The target is a DNA methylase from Gordonibacter sp., possibly a single domain of it.

Target sequence: MAQKFDVISELYDRACLEIITDPVKWQSFLQTAGRNFKLRFDEQFLLFIQRPDATAVLEIERWNETFERWVNKGAKGIAVFESANRSRQRLIHYFDISDTHESSHSRPVPIWNMKPEYETTVIEALKKCFR

Starting minibinder sequence: SHLDEVISDLKGEFKEFEKRFERIKEANTEESLKEFQELYEDLLGFRFTVRKMLPGNERVKDLLEKTTKLIEEAKKRVKIEEAKQ

A model of the two together, with the target as the first chain:
Amino acid sequence: MAQKFDVISELYDRACLEIITDPVKWQSFLQTAGRNFKLRFDEQFLLFIQRPDATAVLEIERWNETFERWVNKGAKGIAVFESANRSRQRLIHYFDISDTHESSHSRPVPIWNMKPEYETTVIEALKKCFR
Amino acid sequence: SHLDEVISDLKGEFKEFEKRFERIKEANTEESLKEFQELYEDLLGFRFTVRKMLPGNERVKDLLEKTTKLIEEAKKRVKIEEAKQ
């Protein structure tokens, strides 16, 4: 059985080809990337294929330390490459805010909540960041 | 065509990387090391992704060459900033 890194690497390779060949998937990918614009380009593909509805993703330590939010029991992590450098063969895991819950000390999470009428403008701004 | 749109989007992304490089260089702050390191990783991820999306495609050959040159420049900037410590 391939190692976990190899499984995710193969998923990434297939996702890259699949997303580029389908105009609907390409547009959906751009929307996911727009919601999570701080991620590397390679992380965006893995995020899209694993959790296209994600809106704010962080490692569990960041959820705990920065926002005092806790990952729900049984939540599935979103596996991404720790580094874009191929000589580094490690994964890290993100969790979407929807897989976390607040405590009495939780801090507000800055989430981009878009009204539909603004969506085109944000997509155009992200195309400028990706252009 | 759809492929034309994809290639145009990728070229736009590269132009934003160039702008980001120049902004970091011009700002020349204590954060420059971290910012060049992040840009370097982002560029590696971009180049790797384009190679996977469009393997051997001649229409992105120039883009990949320019991306590689910018990667080399970002790496040099990381070393310059590290030496200031």

None of these binders has been made or assayed, so every structure and binding effect described is a computed prediction.

## Candidate 1: position 48

The substitution is F to R at position 48, in the binder's second helix, where the phenyl ring rests against target Y12 and R86. Predicted binding strength is higher than for the starting design, so this candidate becomes the current lead.

R48 keeps both contacts, and binder T49 gains a backbone hydrogen bond to Y12. The long arginine stem may stand in for the ring, although its positive charge near R86 makes the gain hard to explain.

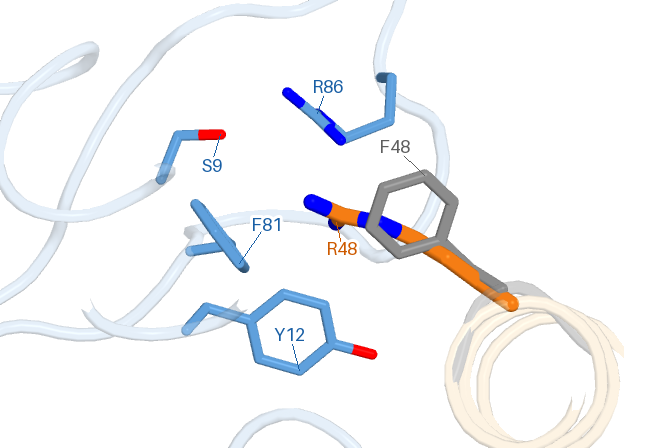
F to R at position 48 beside target Y12 and R86, with the old side chain gray, the new one orange and target residues blue. Only one of the repeated predictions is pictured each time, with dashes for its possible hydrogen bonds; the text counts only contacts that most of the models share.

## Candidate 2: position 46

F to G at position 46 removes a second-helix ring that lies against target F41. Set against the current lead, this variant is predicted to be a much weaker binder.

No reliable bound arrangement emerges. Glycine probably costs both the aromatic contact and some helix stability.

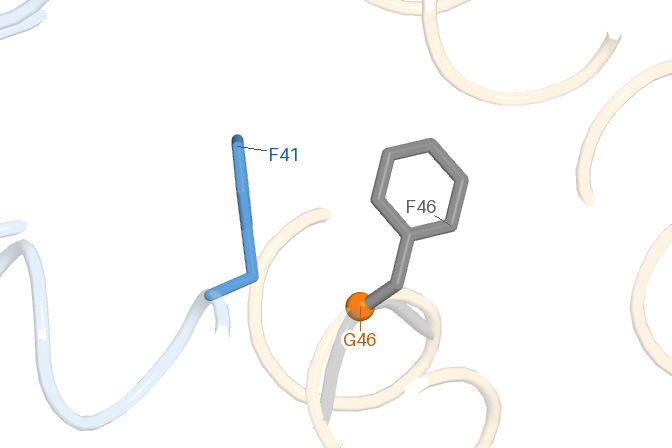
F to G at position 46, overlaid on the lead's pose near target F41.

## Candidate 3: position 10

In the first helix, L to Y at position 10 replaces another neighbor of target F41. The target is expected to be bound far less well than by the current lead.

The complex cannot be modelled with confidence. A rigid, hydroxyl-tipped ring may not fit the space that leucine fills.

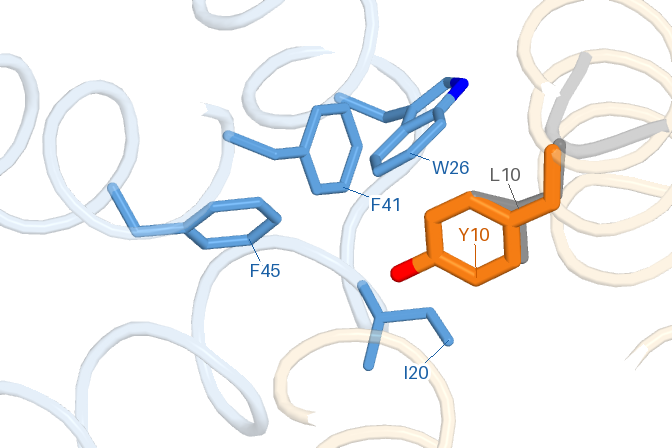
L to Y at position 10, overlaid on the lead's pose near target W26 and F41.

## Candidate 4: position 44

L to I at position 44 alters a second-helix residue that only grazes target A84. After this substitution the predicted affinity is higher, and the candidate becomes the current lead.

I44 sits against target A84 and N85, so branching nearer the backbone seems to suit this loop. Binder E13 also reaches target F41, and binder D42 hydrogen-bonds to the F41 backbone.

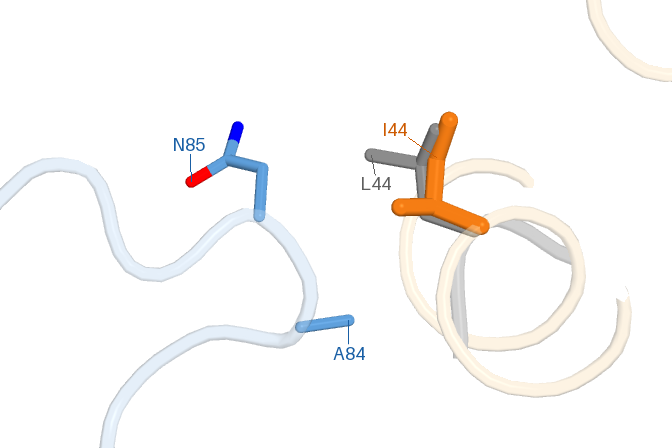
L to I at position 44, with target A84 and N85.

## Candidate 5: position 2

The substitution is H to F at position 2, where the first helix begins. The histidine contacts target P23 and W26 and hydrogen-bonds to the I20 backbone. Modelled binding holds about steady, and the current lead is retained.

F2 loses the hydrogen bond but spreads across target I20, T21, D22, P23 and W26. Broader contact may offset the lost bond.

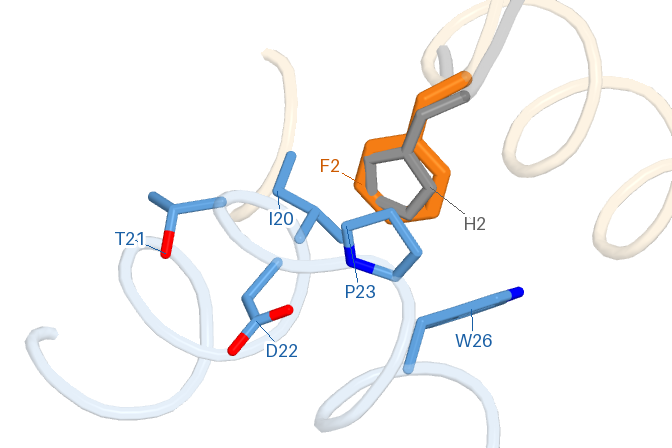
H to F at position 2, with target I20 to P23 and W26.

## Candidate 6: binder position 42

D to Y at position 42 replaces a second-helix aspartate that touches target R40 and bonds to the F41 backbone. The calculation suggests essentially unchanged binding, so the substitution is not kept.

Y42 still meets R40 but bonds to the backbone of target K38 instead. Binder H2 gains contact with target D22, while binder E13 leaves F41. These exchanges appear to cancel.

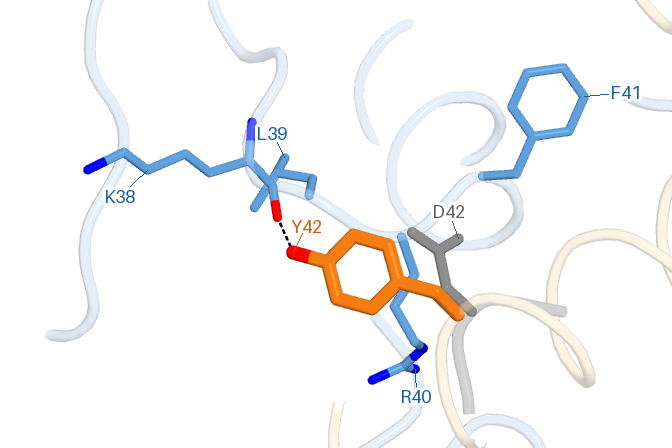
D to Y at position 42, with target K38, R40 and F41.

## Candidate 7: position 6

V to L at position 6 lengthens a first-helix side chain lying against target I20 and W26. Predicted binding strength is far lower than for the current lead.

The model finds no convincing placement for this binder. Since both residues are hydrophobic, size or shape is the likely problem.

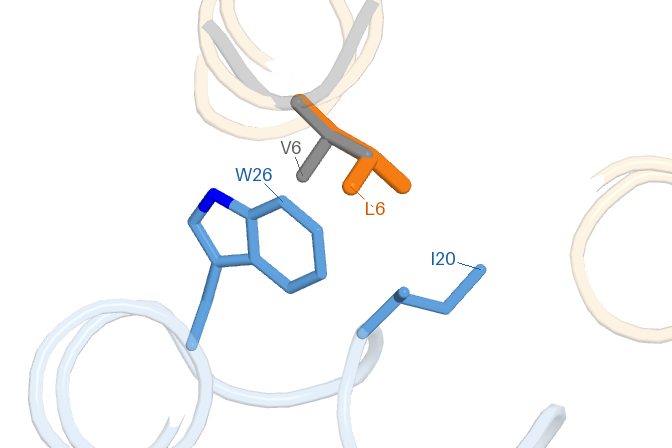
V to L at position 6, overlaid on the lead's pose near target I20 and W26.

## Candidate 8: position 53

M to R at position 53 changes a second-helix residue nestled among target C16, I20, W26 and F45. Compared with the current lead, the variant is computed to be a much weaker binder.

Its position on the target is uncertain. Burying a charge among these nonpolar side chains would probably be costly.

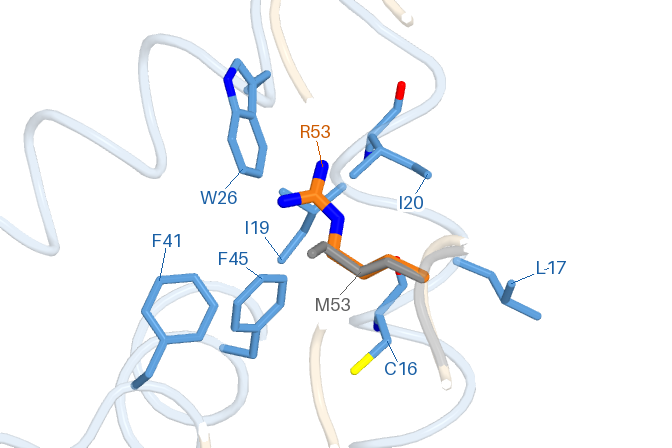
M to R at position 53, overlaid on the lead's pose near target C16, I20, W26 and F45.

## Candidate 9: binder position 41

E to Y at position 41 replaces a second-helix glutamate that hydrogen-bonds to the backbone of target A84. The target is predicted to be bound less well than by the current lead.

Y41 merely brushes target R40, A84 and N85. The ring apparently offers too little to repay the lost bond.

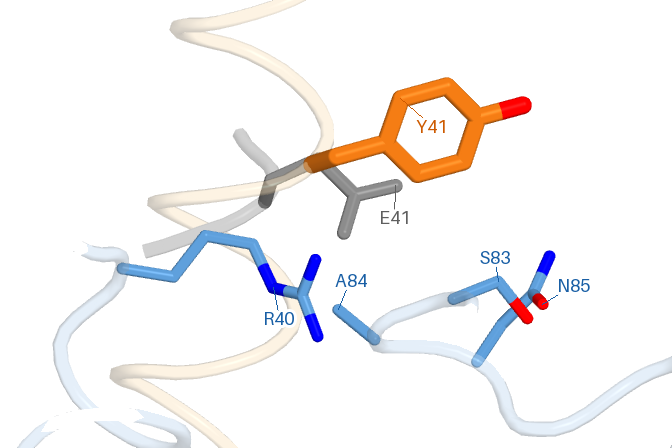
E to Y at position 41, with target R40, A84 and N85.

## Candidate 10: binder position 41

E to R at position 41 reverses the charge of the same glutamate, the partner of target A84. The expected affinity is much lower.

R41 makes only glancing contact with target R40 and A84. Binder R48 shifts from target Y12 to N85, bonding to its backbone, and binder D42 loses its bond to target F41. Like tyrosine, arginine gives up the A84 bond, and repulsion from R40 may deepen the loss.

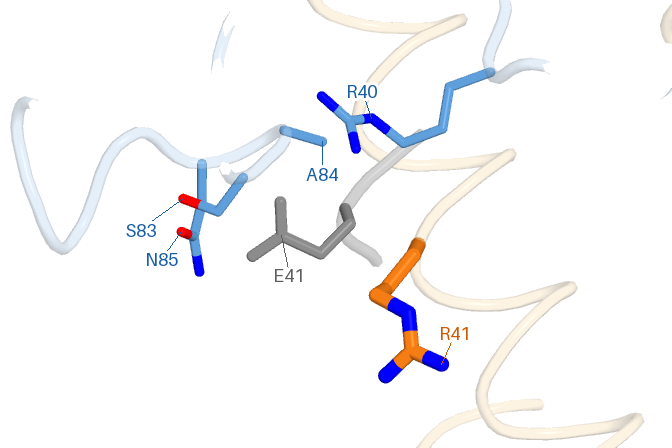
E to R at position 41, with target R40 and A84.

## Candidate 11: position 53

M to E at position 53 puts an acid in place of the methionine contacting target C16, I20, W26 and F45. Predicted binding falls sharply.

No dependable complex results. With arginine faring similarly, the pocket seems to want a nonpolar occupant and to reject either charge.

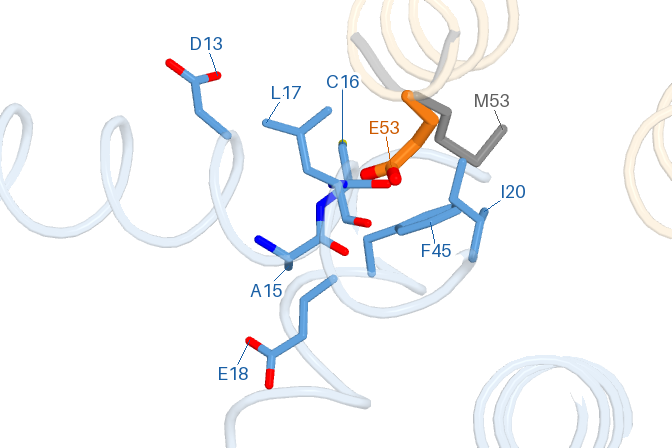
M to E at position 53, overlaid on the lead's pose near target C16, I20 and F45.

## Candidate 12: position 2

H to M at position 2 replaces the ring that touches target P23 and W26 and bonds to the I20 backbone. Modelling suggests far poorer binding.

The binder has no well-defined placement. Phenylalanine is tolerated without the hydrogen bond, so a flat ring may be what matters here.

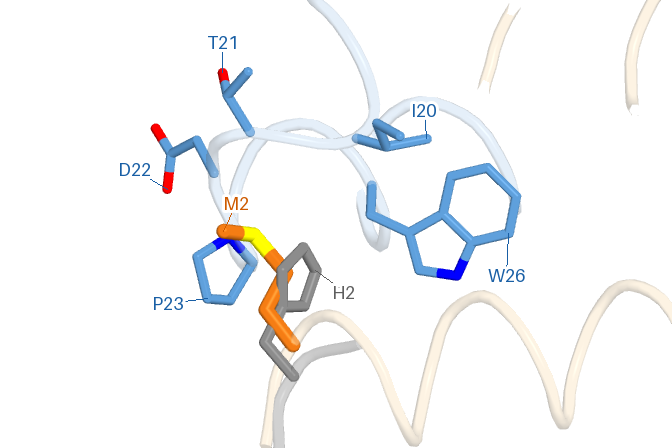
H to M at position 2, overlaid on the lead's pose near target I20, P23 and W26.

## Candidate 13: position 46

F to W at position 46 enlarges the ring facing target F41. Computed binding strength is far below that of the current lead.

W46 still touches F41, but binder E13 no longer does, and binder D42 loses both target R40 and the F41 backbone bond. The bulkier indole probably pushes these neighbors away.

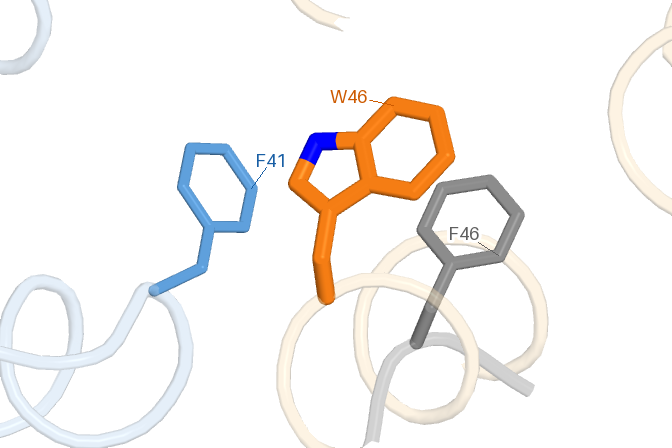
F to W at position 46, with target F41.

## Candidate 14: binder position 45

G to A at position 45 adds a methyl group where the second helix skims target Y12, D42 and A84. The variant is predicted to bind about as well as the current lead, which stays in place.

A45 meets target R40 and D42, while binder E41 and K52 settle against target A84 and Y12, respectively. The binder's own D42 loses its bond to target F41, perhaps offsetting these gains.

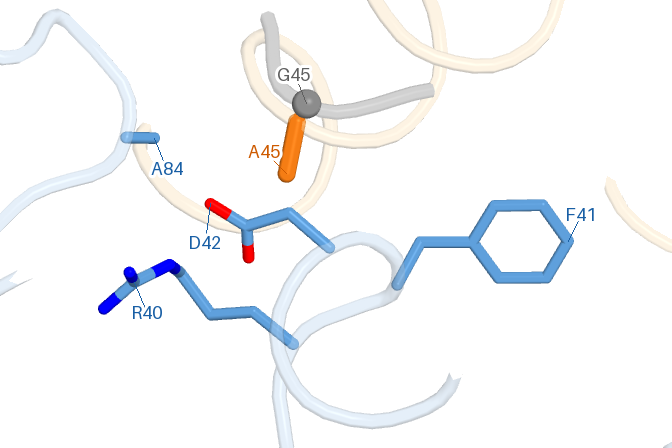
G to A at position 45, with target R40 and D42.

## Candidate 15: position 53

M to S at position 53 shortens the side chain lying among target C16, I20, W26 and F45. The target is expected to be bound far more weakly than by the current lead.

S53 reaches only I20. Binder E41 gains a hydrogen bond to target S83, and binder D42 loses its bond to target F41. Serine is uncharged, so the pocket apparently needs hydrophobic bulk as well as neutrality.

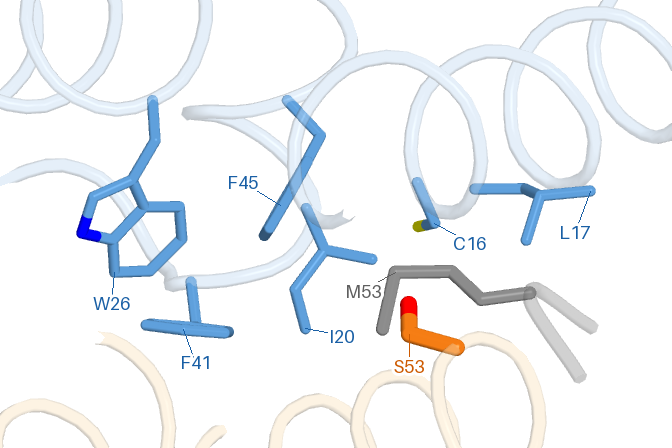
M to S at position 53, with target C16, I20, W26 and F45.

## Candidate 16: position 46

F to Y at position 46 adds a hydroxyl to the ring beside target F41. The predicted affinity is about the same, and the substitution is not carried forward.

Y46 preserves the F41 contact. Taken with glycine and tryptophan, this suggests a site sized for a single six-membered ring.

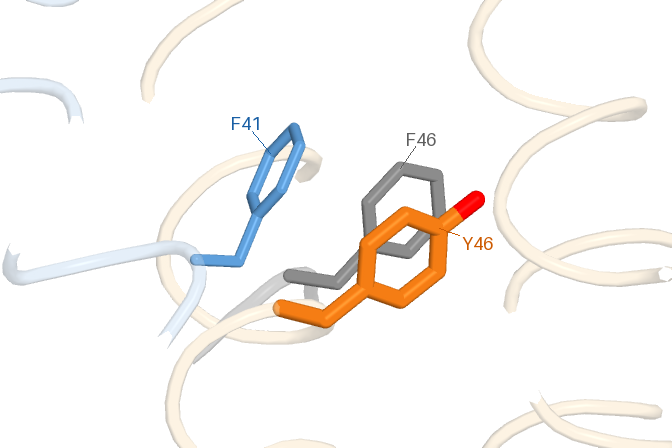
F to Y at position 46, with target F41.

## Candidate 17: position 17

F to K at position 17 changes a first-helix residue with no consistent target contact. Predicted binding is higher, and this candidate becomes the current lead.

K17 comes only into light contact with target F41, too little to explain the improvement.

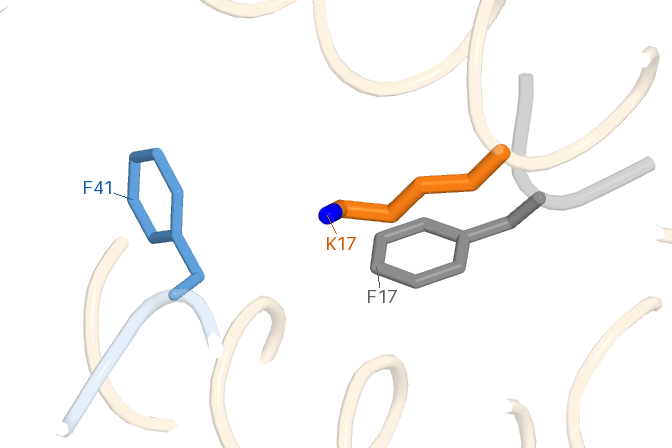
F to K at position 17, with target F41.

## What the predictions favor

The best design carries F to R at position 48, L to I at position 44 and F to K at position 17. Its interface is modelled with confidence, and it is predicted to bind far better than the starting design.

Final sequence: SHLDEVISDLKGEFKEKEKRFERIKEANTEESLKEFQELYEDLIGFRRTVRKMLPGNERVKDLLEKTTKLIEEAKKRVKIEEAKQ

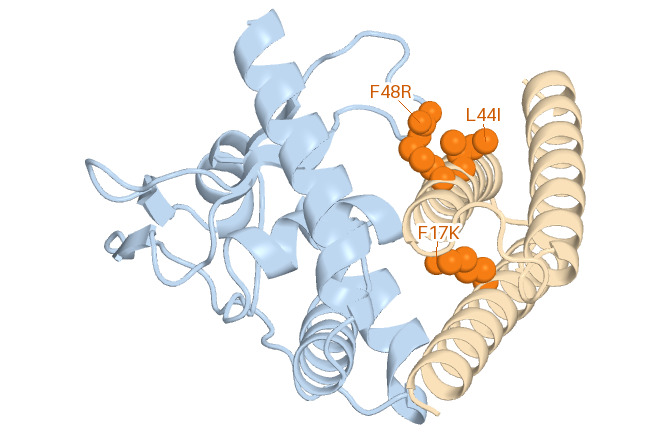
The final complex, with the target pale blue, the binder pale orange and side chains that differ from the start as orange spheres.

The predictions favor a close hydrophobic fit to target C16, I20, W26, F41 and F45. On the binder, that means methionine at 53, valine at 6, leucine at 10, phenylalanine or tyrosine at 46, and histidine or phenylalanine at 2.

Along the target loop from A84 to R86, they favor binder glutamate at 41, isoleucine at 44 and arginine at 48, with lysine at 17 elsewhere. Binder positions 42 and 45 allow some variation. The model also retains hydrogen bonds from binder D9 to target W26 and binder T49 to target Y12, plus a salt bridge from binder K52 to target D13, though no candidate tests them.

In the binder, the predictions argue against charged or small polar residues at 53, extra bulk at 6 or 10, glycine or tryptophan at 46, methionine at 2, and tyrosine or especially arginine at 41.